Side-chain swaps in a nanobody designed against acylphosphatase

The target is an acylphosphatase from Alphaproteobacteria: MTCLRVHVHGLVQGVGFRDFLMQSAGHHKLDGWVRNRADGSVEALVSGPTKAVELFVSHATQGPQGAKVSAVDLHNSEPPKDKGFIRRPSI

The starting binder is a 122-residue nanobody: QVQLQESGGGLVQPGGSLRLSCAASGYSISTGVMNWVRQAPGEGREWVSGIISIVGLPYYADSVKGRFTIARDNVKNTLYLLMDSLKSDDTAVYYCARAGRWTREPGLFPYWGQGTQVTVSS

Modelled complex:
Amino acid sequence: MTCLRVHVHGLVQGVGFRDFLMQSAGHHKLDGWVRNRADGSVEALVSGPTKAVELFVSHATQGPQGAKVSAVDLHNSEPPKDKGFIRRPSI
Amino acid sequence: QVQLQESGGGLVQPGGSLRLSCAASGYSISTGVMNWVRQAPGEGREWVSGIISIVGLPYYADSVKGRFTIARDNVKNTLYLLMDSLKSDDTAVYYCARAGRWTREPGLFPYWGQGTQVTVSS
Repeated sequence: MTCLRVHVHGLVQGVGFRDFLMQSAGHHKLDGWVRNRADGSVEALVSGPTKAVELFVSHATQGPQGAKVSAVDLHNSEPPKDKGFIRRPSI
Repeated sequence: QVQLQESGGGLVQPGGSLRLSCAASGYSISTGVMNWVRQAPGEGREWVSGIISIVGLPYYADSVKGRFTIARDNVKNTLYLLMDSLKSDDTAVYYCARAGRWTREPGLFPYWGQGTQVTVSS
């Protein structure tokens, strides 16, 4: 089991990135959340089996059509309190 | 202080194989993103491969995919690049580089080794 905080930088807002990551997390039944940040990045918390989290990260480095990912930060994090993968308000 | 030392370069014929090593000290290769970058004479630096340490996820440039394999030995704190089916276009100085984040832009890497020469020639 692996839990990561993920920050995606680049041309990543306004291109469907949050929906893209929610689809990836839903397909693999991962827990966590995704949100936009004021600095233009997309932030996620992702928790689940290590192999499924690896696939989520792979999708985050690629992004949806129209995105241009320039960098991704990854950190170990505490797992989310609740099950499910949700969209959080932008901050 | 982070230090990276590459070795294993040499002269090889087209179709041959080499294994490059990068011994790291001053930090654990199980953190951050470890990369291989190459630079041919008169060319810019070209990102070749990387591994995202926290998840063990390897990435490759299209030009080397299927021929090169990035690997690591956390006990020896050493990164490897296994190069098969070498072509003359692979001739370059190969660098080991570390970043705190995933990126394919070599100009953003803060830590570099000294490089090891790979020459593919008949």

The site spans the target's Ser70–Asn76 strand, the neighboring Leu4 and Val69, and a helix bearing Glu54, Val57, Ser58 and Thr61. Numbering is sequential along each chain and follows no antibody scheme. In the binder's CDR2 loop, Ile52 and Ile54 meet the strand around target Leu74, while Val55 and Leu57 lie against the helix. In CDR3, Arg101, Trp102 and Thr103 engage the first half of the strand.

All structures and outcomes here are computed, not measured, and may not reflect real binding. Each design is built on and compared with the reference, the best design so far, which is initially the starting binder.

Combining I54H, V55I, L57V and W102R yields a binder predicted to grip the target far less firmly than the reference. Binder Trp102 originally rests against target Thr61, Val69, Ala71 and Val72, with a backbone hydrogen bond to Val72. Charged arginine probably suits this largely nonpolar patch poorly, but the variant has no reliable pose and no swap can be singled out.

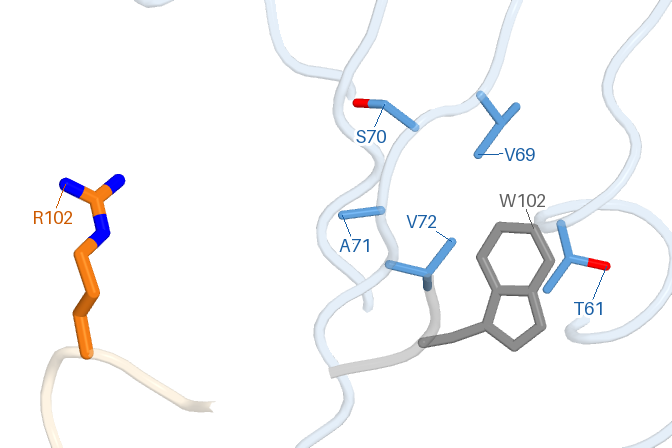
W102R laid onto the reference pose near target Thr61, Val69 and Val72, with the old side chain gray, the new one orange and target residues blue. Throughout, dashed lines are the polar contacts of just the one model drawn; a bond that most other predictions lack is treated as absent in the text.

All told, the L57V, W102V and T103H variant is expected to bind much more weakly. It cannot be placed on the target with confidence. Both valines offer less packing surface than the residues they replace, and histidine may not reproduce the hydrogen bond from binder Thr103 to the backbone of target Ser70.

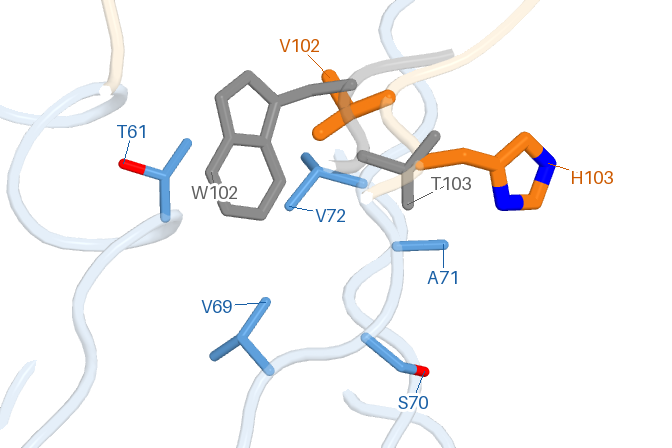
W102V and T103H beside target Thr61, Ser70 and Val72.

The I54N, W102F and T103Y variant is predicted to lose much of its affinity. Binder Ile54 normally covers target Leu4, Leu74, His75 and Asn76, where polar asparagine would offer less hydrophobic contact. Keeping an aromatic ring at binder position 102 is not enough to secure a dependable pose in this combination.

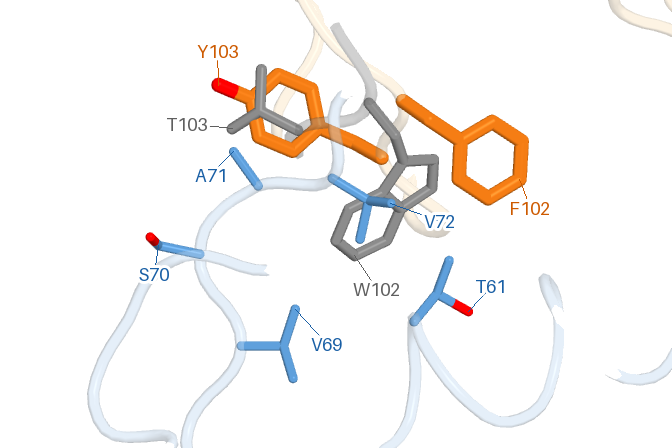
W102F and T103Y beside target Thr61 and Val69 through Val72.

Computed affinity after L57G, Y59I, R101Y and W102P is sharply reduced. No clear binding arrangement emerges. Tyrosine cannot replace the salt bridge between binder Arg101 and target Asp73, and proline lacks both tryptophan's aromatic surface and a backbone amide hydrogen. Either change could contribute.

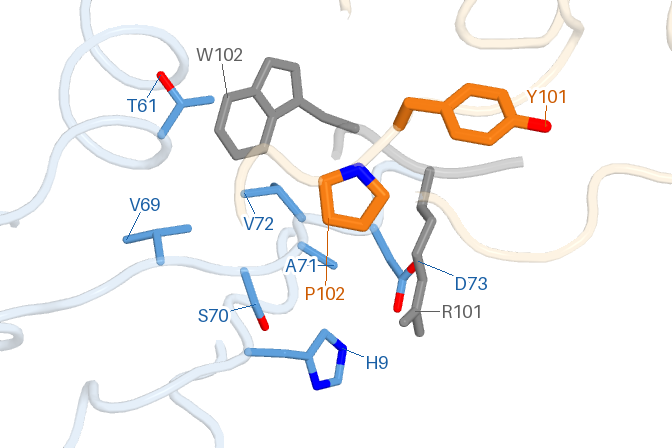
W102P and R101Y laid onto the reference pose near target Ala71, Val72 and Asp73.

With R104K alone, the prediction is that the nanobody binds about the same. Neither arginine nor lysine makes a lasting target contact here, and the positive charge is preserved. The swap is not kept.

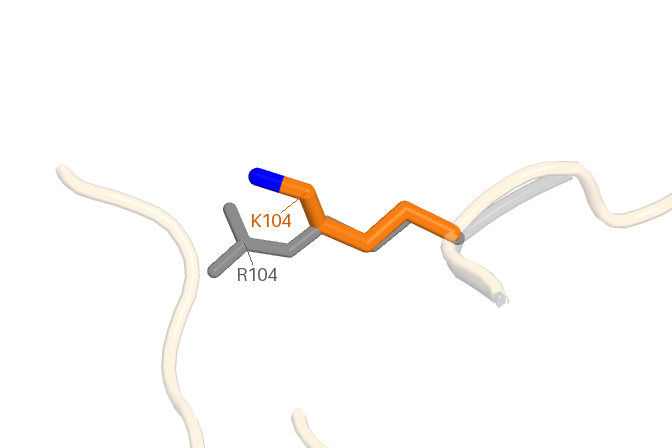
R104K, with no target residue close enough to draw.

Together, I52V, L57Q, R101W and T103R yield a binder modelled to hold the target far less firmly. Its placement is uncertain. The swaps remove the charge that pairs with target Asp73 and the hydroxyl that bonds to target Ser70, and they also alter two hydrophobic CDR2 contacts, so several causes are plausible.

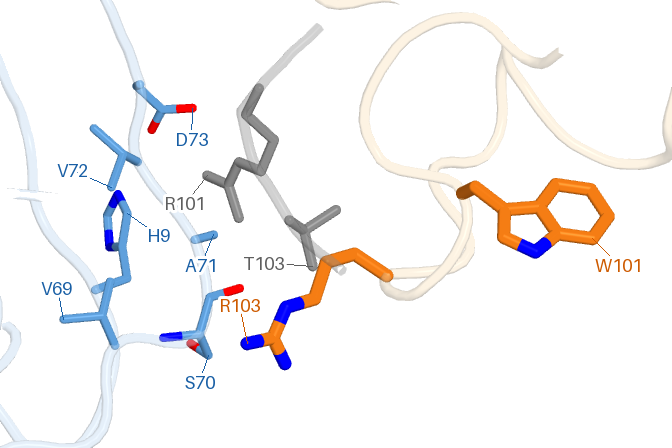
R101W and T103R laid onto the reference pose near target Ser70, Ala71 and Asp73.

Overall, the I52V, V55G and T103N variant is predicted to bind far more weakly. It finds no convincing pose even with binder Arg101 and Trp102 intact. Trimming the side chains that meet target Leu74 and Glu54 may undermine the CDR2 contact, although the effect of T103N cannot be separated.

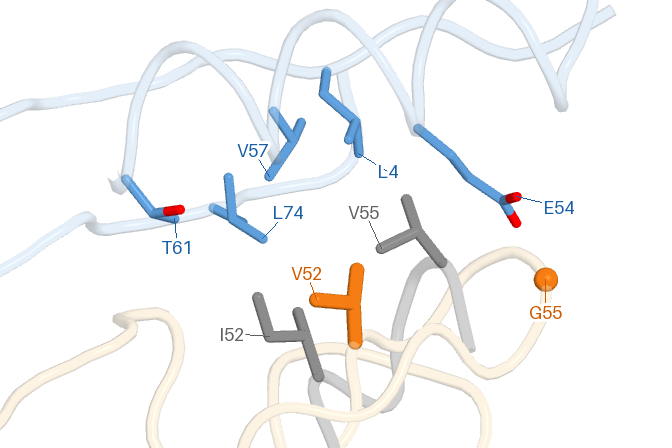
I52V and V55G beside target Leu4, Glu54 and Leu74.

The V55R, R101N and W102M variant is expected to lose affinity heavily. An arginine at binder position 55 could in principle pair with target Glu54, but no trustworthy pose supports this. Losing both the salt bridge to target Asp73 and the broad tryptophan ring is a likely cost.

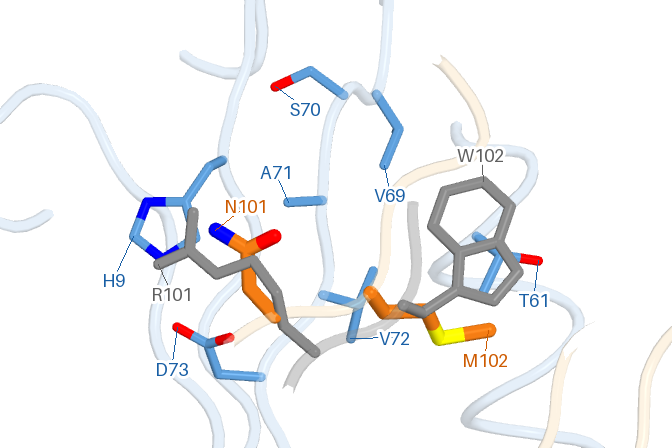
W102M and R101N beside target Thr61, Val72 and Asp73.

Predicted affinity after S28T, T31S, R104K and F109I is improved. None of the replaced residues has a steady target contact, and of the new ones only Lys104 grazes target Ser70. Elsewhere, binder Tyr59 takes over from Leu57 against target Ser58, and binder Thr103 gains contact with target Ala71. The benefit may be indirect, and R104K made no evident difference by itself. This design becomes the reference, with all four swaps.

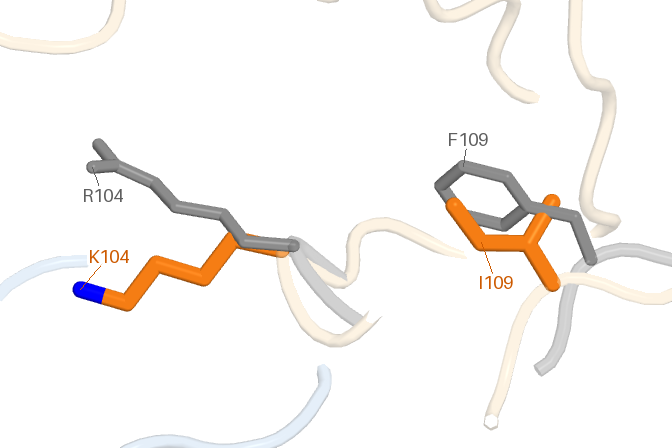
R104K and F109I, with no target residue close enough to draw.

As for G56D, the variant is computed to bind about as well as the reference. Neither glycine nor aspartate consistently touches the target, so the added charge apparently finds no partner. Binder Gly56 stays.

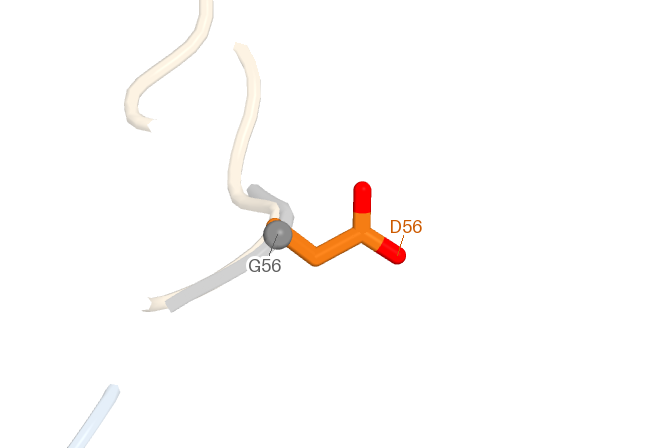
G56D, with no target residue close enough to draw.

P58T yields a binder predicted to grip the target more firmly. Binder position 58 has no stable target contact before or after, but its neighbors change partners. Binder Leu57 now meets target Val57, and binder Tyr59 trades packing against target Ser58 for a hydrogen bond to target Thr61. Meanwhile, binder Trp102 loses contact with target Ala71. Removing the rigid proline may let CDR2 settle better against the helix. The swap is carried forward.

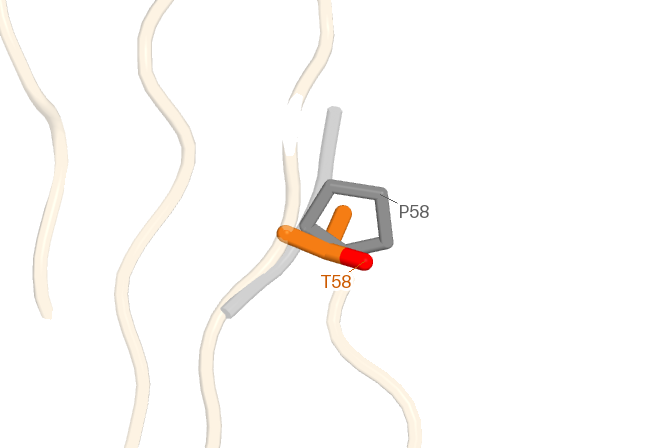
P58T, with no target residue close enough to draw.

Taken together, A99S, T103L and P106V are expected to make the nanobody bind more strongly. Binder Leu103 gives up threonine's hydrogen bond and only brushes target Ser70 and Ala71, and binder Glu105 loses a contact with Ser70. Binder positions 99 and 106 still lack steady contacts. In exchange, binder Arg101 gains a hydrogen bond to target His9, Val55 reaches target Leu4, and Ile54 renews its contact with target Asn76. These gains may outweigh the losses, though no single swap can be credited. All three enter the reference.

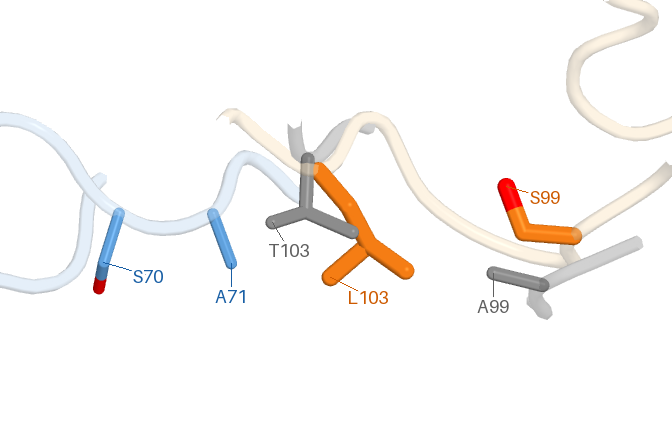
T103L and A99S, shown with target Ser70 and Ala71.

The I52L variant is predicted to lose affinity. In the current reference, binder Ile52 only skims target Val57, Thr61 and Leu74, whereas leucine sits against Leu74. The contacts do not explain the loss. Because the two side chains are equal in size, shape may be what matters.

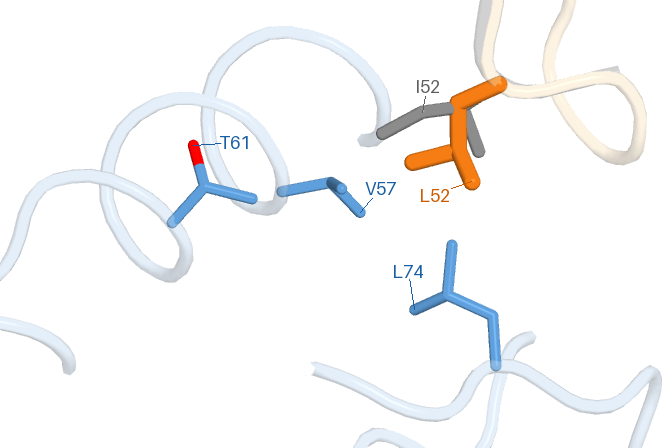
I52L beside target Val57, Thr61 and Leu74.

Modelled affinity after I54L, V55K and G56R is greatly reduced. Although target Glu54 lies close by, the added positive charges bring no well-defined pose. Binder Ile54 and Val55 both lean on target Leu4 in the reference, and disturbing this nonpolar cluster may be responsible.

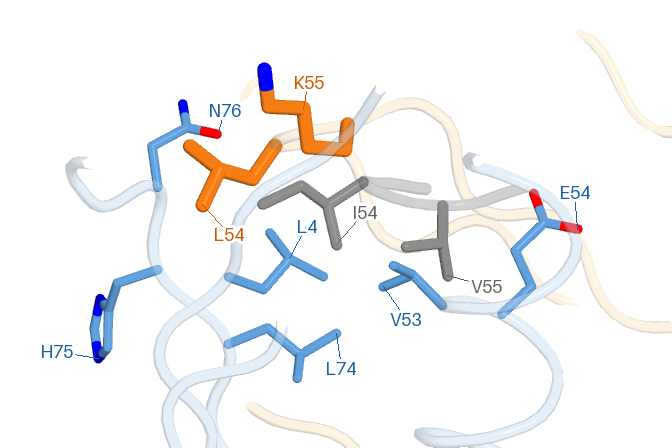
I54L and V55K beside target Leu4, Glu54 and Leu74.

For I52M, G56K and L103Q, the prediction is much worse binding. Each new residue makes a contact: Met52 with target Val57, Gln103 with target Ala71, and Lys56 through a backbone hydrogen bond with target Glu54. However, binder Val55 leaves target Leu4, Arg101 loses its bond to target His9, and Lys104 loses a backbone bond to target Ser70. The local gains seem to come at the expense of the wider fit.

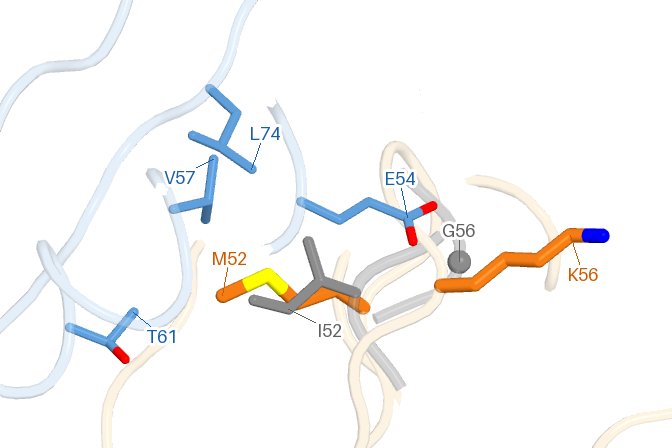
I52M and G56K beside target Glu54, Val57 and Leu74.

Combining I54D, G56R, W102Q and L103Y yields a binder expected to grip far less firmly. No reliable complex is obtained. Aspartate would put a charge beside target Leu4 and Leu74, and glutamine removes the ring lying over target Thr61, Ala71 and Val72, so both hydrophobic contacts probably suffer.

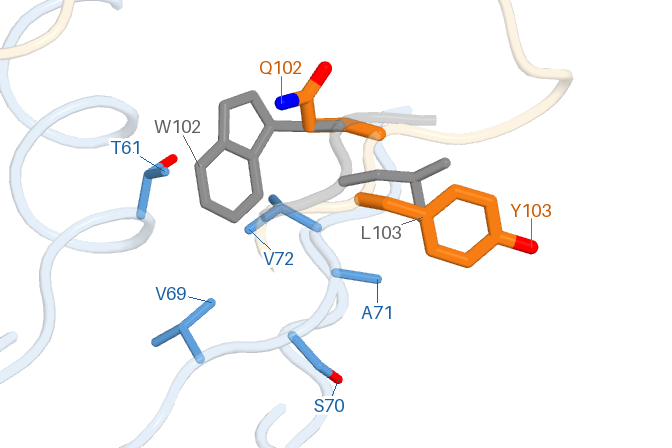
W102Q and L103Y beside target Thr61 and Val69 through Val72.

The best design overall carries S28T, T31S, P58T, A99S, T103L, R104K, P106V and F109I. It has a confidently modelled interface and is predicted to bind far better than the starting nanobody.

Its sequence is: QVQLQESGGGLVQPGGSLRLSCAASGYTISSGVMNWVRQAPGEGREWVSGIISIVGLTYYADSVKGRFTIARDNVKNTLYLLMDSLKSDDTAVYYCARSGRWLKEVGLIPYWGQGTQVTVSS

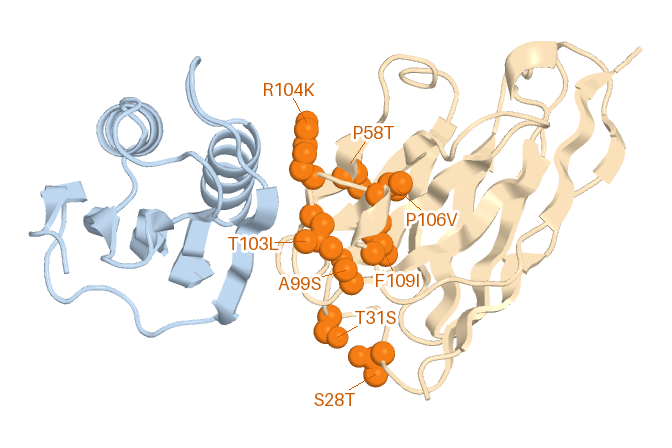
The whole final complex, with the target pale blue, the binder pale orange and side chains that differ from the start as orange spheres.

Against this target, the predictions favor a binder with two hydrophobic contact areas. In CDR2, aliphatic Ile54 and Val55 cover the region around target Leu4 and Leu74, with Leu57 against target Val57 and Ser58. In CDR3, the large aromatic Trp102 lies over target Thr61, Ala71 and Val72. Polar contacts complete the interface: positively charged Arg101 engages target Asp73 and His9, Tyr59 hydrogen-bonds to target Thr61, and the backbones of Trp102 and Lys104 pair with those of target Val72 and Ser70.

The predictions also favor isoleucine over leucine at binder position 52 and threonine over proline at 58, each shown by a single swap. They disfavor combinations that shrink the hydrophobic contact residues, make them polar or charged, or remove Arg101, although the individual costs are not isolated. The computed gains come from keeping that core and adjusting the residues around it.